# Tuning a minibinder against the kinase RsbW

The target was the serine-protein kinase RsbW from Thermotogota, and the starting design was a minibinder of 71 residues.

Target sequence: MTERLSIEFNAIIDHVRVIRGALRSFLRSKEINATQVFDTELALSEAVVNVIKHTYRFEPTQTVYLTILWEPEERACTFLLEDSGKTVSPEKMLSRDLDDLKDHGLGVYIIKSLMDEVTYSPREDGSGNRLTMKKRFRP

Starting design: KKMTKEQINALAEELGDMVDAKQKNAHKIRRKYEPFLSKEEQRDFAEALQNGVRAFAISAWRLLRKLEAEL

Structure prediction before any mutation:
């Protein structure tokens, strides 16, 4: 049975630690080893910080929406990270151009290195953006 | 002497705990001193503190990858 955990929070950088803690607890409950937990926490942290810093420009009244889906038969986790920011093309958002290796580009590189699938799209209701990340965990 | 898979996993847990502790400390320092800062300075401060935590996390990640490659 698919499991779902949904977390809504203000765009305050302090919440990154809370999100990491929730993810760590969730993945440990699925008996995911610590190296894969570390990798997943790093990828999600980079994604959340990208939204707070680059999409919201540290405006603390903005809201970040995180949904974590667990598929037990696949042993896979899907992260839906949504914002209310201006829509940016998937190509531009996921670019790893050499000139973009500073802050944003390194985060995208790390996410793509650690996740099996990464997709950027508009939210279904048109109110912002959605980053979808999927990781299949090894035994 | 090479680390076992179990030792690498234990190290990853300890490094993850250390990232959490650094983030907790960064939060504590930020809240203590933010009242003395302008809005722009608060943003620069938060960014500087998060960058420190991030640098450690990335270094830890690269170390773990290197160790796993030796298995």
């Amino acid at each position: 049975m698919t499991e779902r955990l949904s977390i809504e929070f203000n765009a305050i950088i302090d919440h990154v630690r809370v999100i990491r803690g929730a993810l760590r607890s969730f993945l440990r409950s699925k008996e995911i080893n610590a190296t894969q937990v570390f990798d997943t926490e790093l990828a999600l942290s980079e994604a959340v910080v990208n939204v707070i810093k680059h999409t919201y420009r540290f405006e603390p009244t903005q809201t970040v929406y995180l949904t974590i889906l667990w598929e037990p038969e696949e042993r896979a986790c899907t992260f839906l990270l949504e914002d209310s920011g201006k829509t940016v093309s998937p190509e531009k958002m996921l670019s790893r151009d050499l000139d973009d290796l500073k802050d944003h580009g390194l985060g995208v590189y790390i996410i793509k290195s650690l996740m099996d699938e990464v997709t950027y799209s508009p939210r279904e209701d048109g109110s912002g953006n959605r980053l979808t990340m999927k990781k299949r965990f090894r035994p | 002497k090479k680390m076992t898979k179990e030792q690498i996993n234990a190290l990853a847990e300890e490094l993850g705990d250390m990232v959490d502790a650094k983030q907790k400390n960064a939060h504590k320092i930020r809240r203590k001193y933010e009242p003395f800062l302008s809005k722009e300075e608060q943003r620069d401060f938060a960014e500087a503190l998060q960058n420190g935590v991030r640098a450690f996390a990335i270094s830890a990640w690269r170390l773990l990858r290197k160790l796993e490659a030796e298995l």

All structures and binding effects described here came from computation, not measurement.

The binder lay across a mostly helical surface of the target. Its helix 1 ran from target Ala34 and Thr35, past Arg28, Arg20 and Arg17, to Asp14, forming salt bridges along the way. Helix 2 laid Ile58, Ala60, Trp61 and Leu64 against a hydrophobic patch made of target Phe38, Leu42, Leu106, Ile110 and Leu114, with more charged pairs on either side. Each mutant was built from the best design so far, the incumbent, and compared with it.

## Charged side chains and the contact with target Ala34

The first mutant was Lys24Leu. Binder Lys24 packed against target Arg17, placing two positive charges close together. The mutant was predicted to bind far less tightly than the incumbent. It could not be docked with confidence, so its new contacts were unknown. Removing a like charge looks attractive, but the lysine may have contributed something through its long, flexible chain that a branched leucine could not.

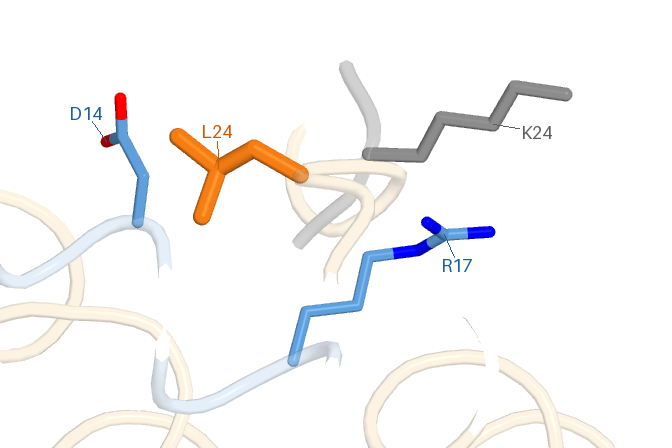
Lys24Leu laid onto the incumbent's pose near target Asp14 and Arg17, with the old side chain in gray, the new one in orange and target residues in blue. These views use one predicted model apiece and draw its polar contacts as dashes; a bond that most other predictions lack is treated as absent in the text.

Arg65Phe changed a residue on binder helix 2 that formed a salt bridge with target Asp39. If this substitution were made, binding would probably be severely compromised. No reliable pose emerged. An aromatic ring cannot pair with a carboxylate as arginine does, and its rigid shape may also have fitted this spot poorly.

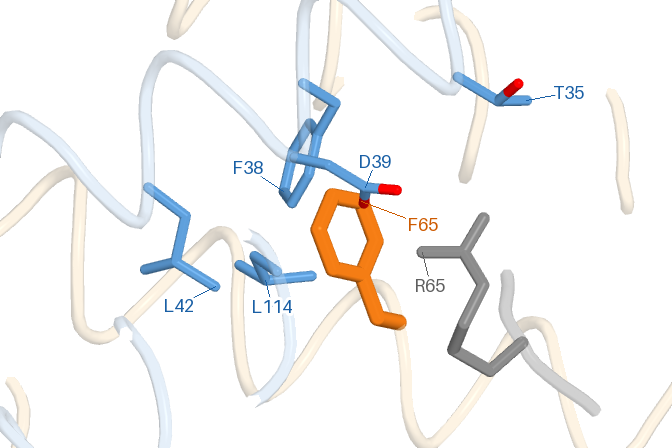
Arg65Phe laid onto the incumbent's pose, with target Thr35, Phe38, Asp39, Leu42 and Leu114.

Ala12Phe enlarged a helix 1 residue whose methyl group rested on target Ala34 and Thr35. Predicted binding went down sharply, and the mutant's placement was uncertain. Where an alanine already reaches the opposite surface there may be little spare room, so the ring probably crowded the target.

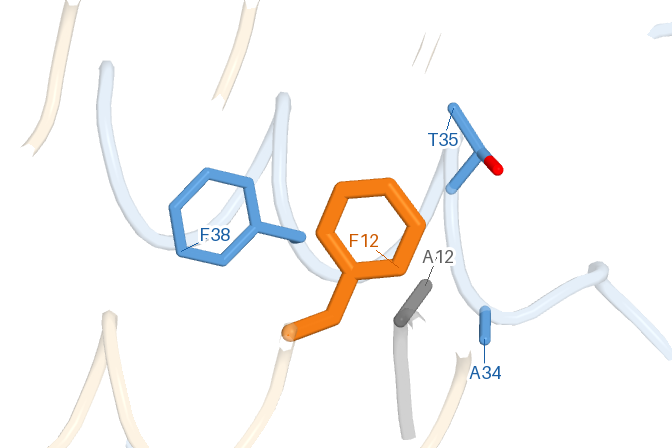
Ala12Phe beside target Ala34, Thr35 and Phe38.

Lys24Glu reversed the charge of the binder lysine that lay against target Arg17. The computed effect on binding, judged against the incumbent, was a large reduction. There was no trustworthy pose to inspect. Simple electrostatics would have favored glutamate beside an arginine, yet it fared poorly, as leucine had. The known contacts did not explain this, though the pair of results suggested that the like charge was not simply a defect to remove.

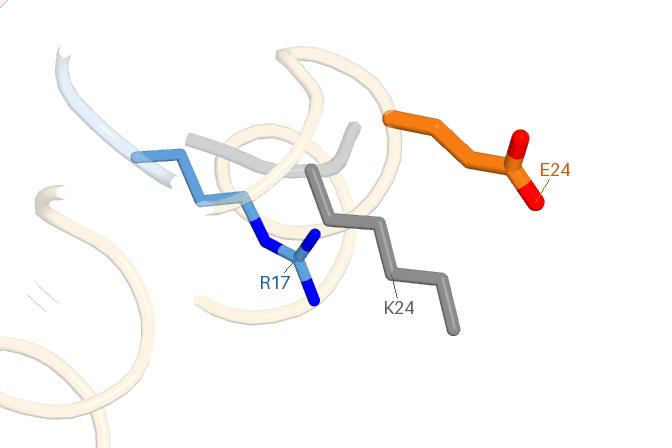
Lys24Glu laid onto the incumbent's pose next to target Arg17.

Ala12Trp put the largest side chain in place of the binder alanine touching target Ala34 and Thr35. This mutant was expected to bind much more weakly than the incumbent, and it had no well-defined position on the target. As with phenylalanine, the likely cause was more bulk than the space could hold.

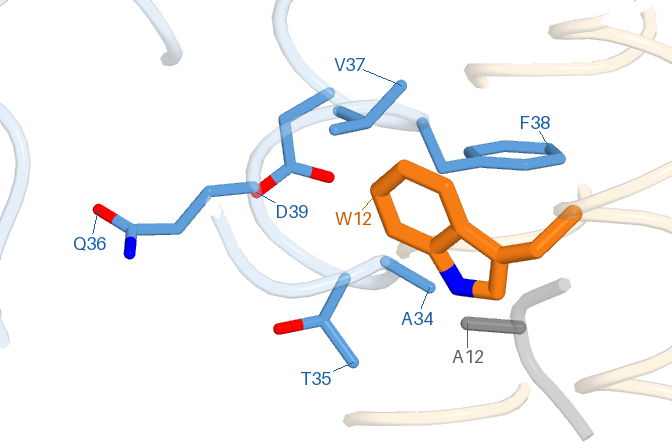
Ala12Trp laid onto the incumbent's pose along target Ala34 to Asp39.

Arg30Trp replaced the helix 1 arginine that formed a salt bridge with target Asp14. With this change, binding would probably be badly impaired. The modelled complex was too uncertain to show what the tryptophan touched. The substitution plausibly left the aspartate without a partner while offering a large hydrophobic ring to a charged site.

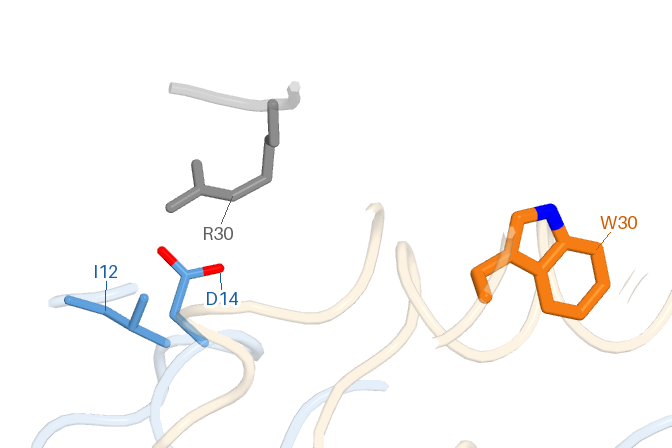
Arg30Trp laid onto the incumbent's pose near target Ile12 and Asp14.

## Around target Asp39 and the arginine-rich face

Arg65Lys kept a positive charge at the binder position paired with target Asp39. Modelled binding fell steeply. The lysine still made the salt bridge, and binder Trp61 gained contact with target Phe38. Farther away, however, binder Asn9 lost its packing on target Asn33 and its hydrogen bond to the backbone of Thr35, while binder Gln23 left target Arg17. Charge alone was evidently not enough. Since phenylalanine had also done poorly, arginine's length and flat guanidinium group may have helped seat the binder, though the contacts did not show how.

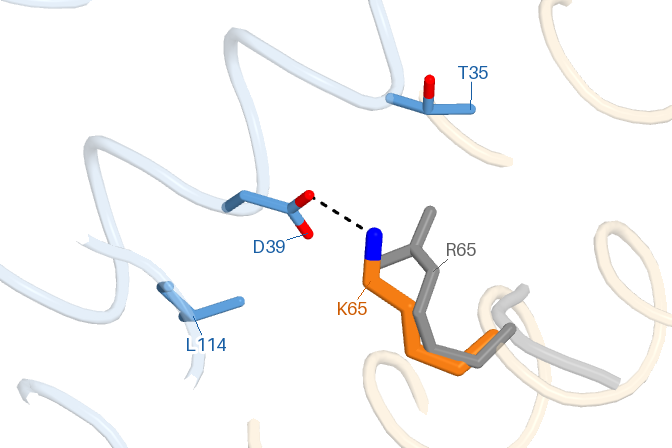
Arg65Lys with target Thr35, Asp39 and Leu114.

Asp20Tyr altered a helix 1 aspartate that packed on target Arg17 and formed a salt bridge with it. The predicted effect was a major loss of binding. The tyrosine lay against target Arg20 and Arg24 instead. Binder Gln23 also lost touch with target Arg17, binder Val19 with target Phe38, and binder Asn9 with target Asn33. Aromatic rings can pack well on arginines, but here that apparently did not repay the lost charge pair and the disturbance along the helix.

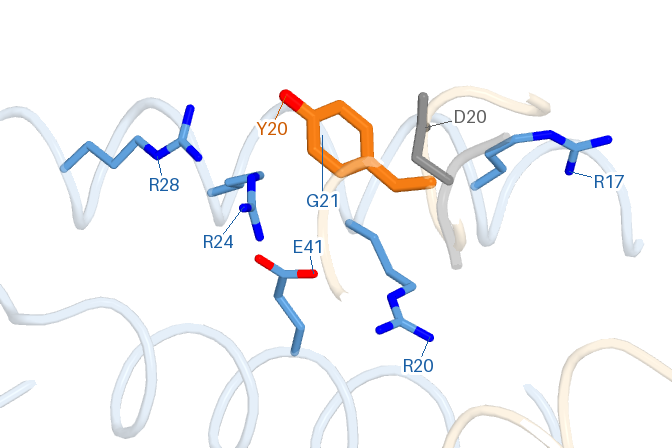
Asp20Tyr among target Arg17, Arg20, Arg24 and Glu41.

Gly16Gln added a side chain where the binder only grazed target Arg20, Arg24 and Phe38. The mutant was computed to bind far less tightly than the incumbent. Locally it looked good: the glutamine packed on target Arg24, Phe38 and Glu41 and hydrogen-bonded to Glu41. But binder Asn9 lost its contact with target Asn33 and its hydrogen bonds to the backbone of Ala34 and Thr35. Glycine probably let the helix lie close, and filling the gap may have levered its amino-terminal end away.

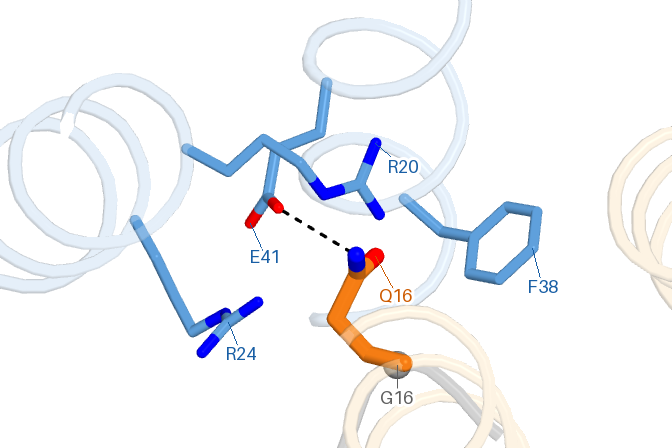
Gly16Gln with target Arg20, Arg24, Phe38 and Glu41.

Glu13Leu replaced a binder glutamate that lay against target Arg28 and formed a salt bridge with it. Were it made, binding would probably suffer greatly. No dependable binding pose was found. Leucine suits a helix and can pack on an arginine's carbon chain, but it cannot complement the charge, which was the likely reason for the loss.

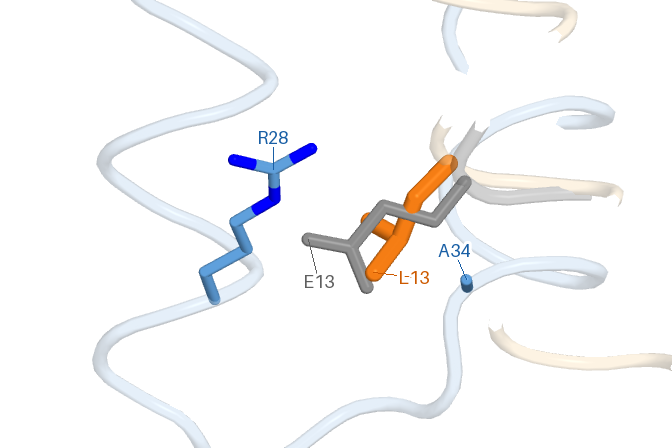
Glu13Leu near target Arg28 and Ala34.

## The amino-terminal half of helix 1

Asn9Gln lengthened a binder amide side chain by one methylene group. The asparagine packed on target Asn33 and Ala34 and hydrogen-bonded to the backbone of Ala34 and Thr35. Predicted binding went up, and the mutant became the incumbent. The glutamine kept those backbone hydrogen bonds and the contact with Asn33, shifted its packing from Ala34 to Thr35, and added a hydrogen bond to the Thr35 side chain. The extra reach seems to have let the same chemical group engage the target more fully.

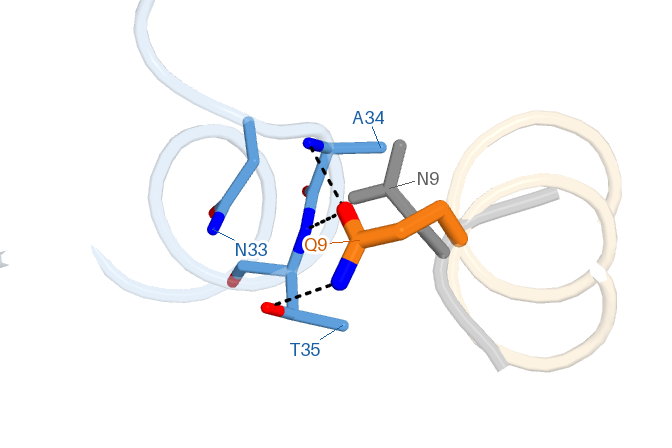
Asn9Gln with target Asn33, Ala34 and Thr35.

Ala12Arg, made with Gln9 in place, put a long, charged side chain where the binder alanine met target Ala34 and Thr35. Judged against the incumbent, the modelled effect was a large reduction in binding. The complex could not be predicted with any assurance. Arginine is more flexible and polar than the aromatic residues tried there, so the shared outcome pointed to size as the common problem.

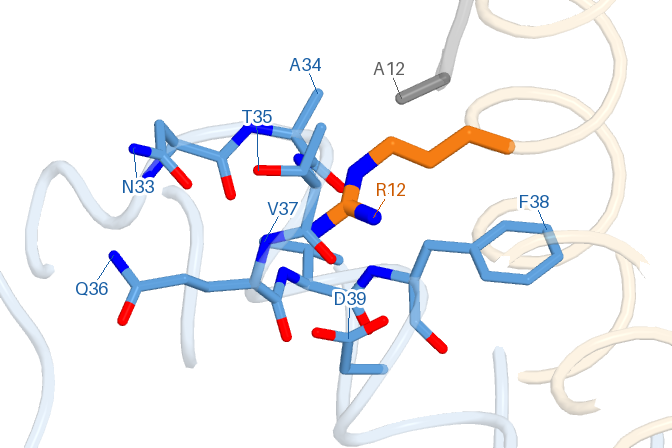
Ala12Arg laid onto the incumbent's pose along target Asn33 to Asp39.

Leu15Asp changed a binder leucine that made only faint contact with target Phe38. The mutant was predicted to bind much less tightly than the incumbent, and its pose was left unresolved. So slight a contact did not explain so large an effect. Aspartate is unfavorable within a helix and costly to bury, so it may have unsettled the binder's own fold or placed a charge too near the hydrophobic patch.

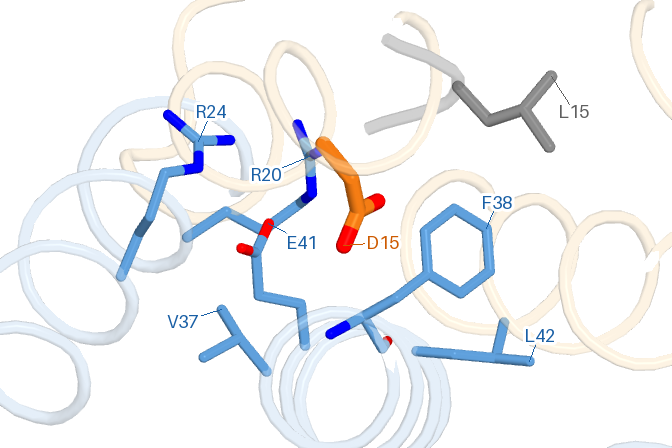
Leu15Asp laid onto the incumbent's pose, with target Arg20, Arg24, Val37, Phe38, Glu41 and Leu42.

## Facing target Asp14, Lys53 and Thr35

His27Asn replaced a helix 1 histidine that, in the incumbent, packed on target Asp14. With this substitution, binding would probably be improved, and the mutant took over as incumbent, carrying Asn9Gln + His27Asn. The asparagine still packed on Asp14, and the differences appeared elsewhere. Binder Asp17 gained a salt bridge with target Arg24, binder Ala46 reached target Phe58, and binder Trp61 reached target Phe38. The smaller side chain may have allowed the whole binder to settle more snugly. Binder Arg65 meanwhile lost its salt bridge with target Asp39, another sign that this bridge alone did not explain the earlier results at position 65.

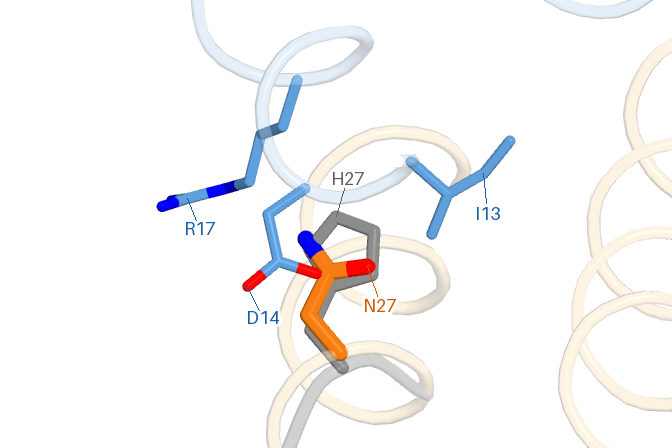
His27Asn beside target Ile13, Asp14 and Arg17.

Glu47Arg reversed a charge on binder helix 2. The glutamate packed on target Lys53 and Phe58 and formed a salt bridge with Lys53, but also sat close to the like charge of target Asp103. Computed binding dropped heavily, and no convincing pose remained. Any attraction to Asp103 was presumably outweighed by turning the pairing with Lys53 into a repulsion.

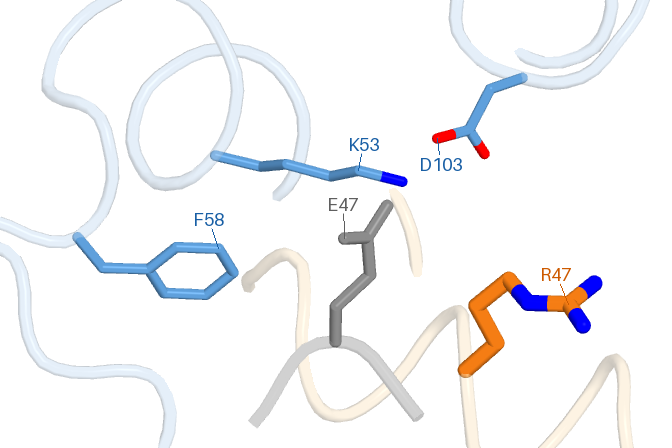
Glu47Arg laid onto the incumbent's pose, with target Lys53, Phe58 and Asp103.

Ala12Val modestly enlarged the binder alanine resting on target Ala34 and Thr35. The predicted effect was a reduction in binding, though a milder one than with the larger residues. Valine kept both contacts and reached target Phe38, and binder Glu13 gained contact with target Ala34. However, binder Gln9 lost its packing on target Asn33 and Thr35 and its hydrogen bond to the Thr35 backbone. Even this small addition apparently displaced the neighboring helical turn, consistent with a tight size limit at position 12.

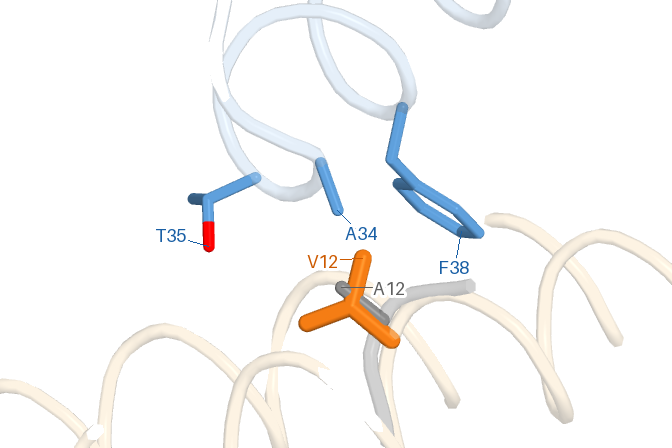
Ala12Val with target Ala34, Thr35 and Phe38.

## What the target favors

The best design overall was Asn9Gln + His27Asn. It had a confidently modelled interface and was predicted to bind far more tightly than the starting design.

Final design: KKMTKEQIQALAEELGDMVDAKQKNANKIRRKYEPFLSKEEQRDFAEALQNGVRAFAISAWRLLRKLEAEL

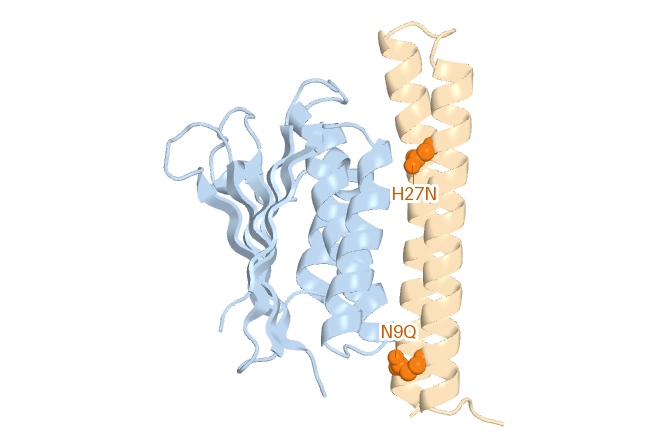
The whole final complex, with the target in pale blue, the binder in pale orange and the substituted side chains as orange spheres.

The predictions favored a helix 1 that lay close to the target. That meant glutamine at binder position 9 to hydrogen-bond with target Ala34 and Thr35, alanine at 12, glycine at 16, and asparagine over histidine at 27. They also favored keeping complementary charges: binder Glu13 with target Arg28, binder Asp20 with target Arg17, binder Arg30 with target Asp14, and binder Glu47 with target Lys53. Binder Leu15, Lys24 and Arg65 were preferred to every replacement tried, for reasons their contacts left unclear.

On helix 2, binder Ile58, Ala60, Trp61 and Leu64 covered the target's hydrophobic patch, and binder Arg54 paired with target Glu46 and Asp103. These positions were never varied, so their importance rested on the modelled structure alone.

The predictions argued against adding bulk at positions 12 and 16, trading salt bridges for hydrophobic side chains, and reversing a charge merely because a like charge lay nearby. New local contacts were a poor bargain when they came with a loosened hold on target Asn33 to Thr35.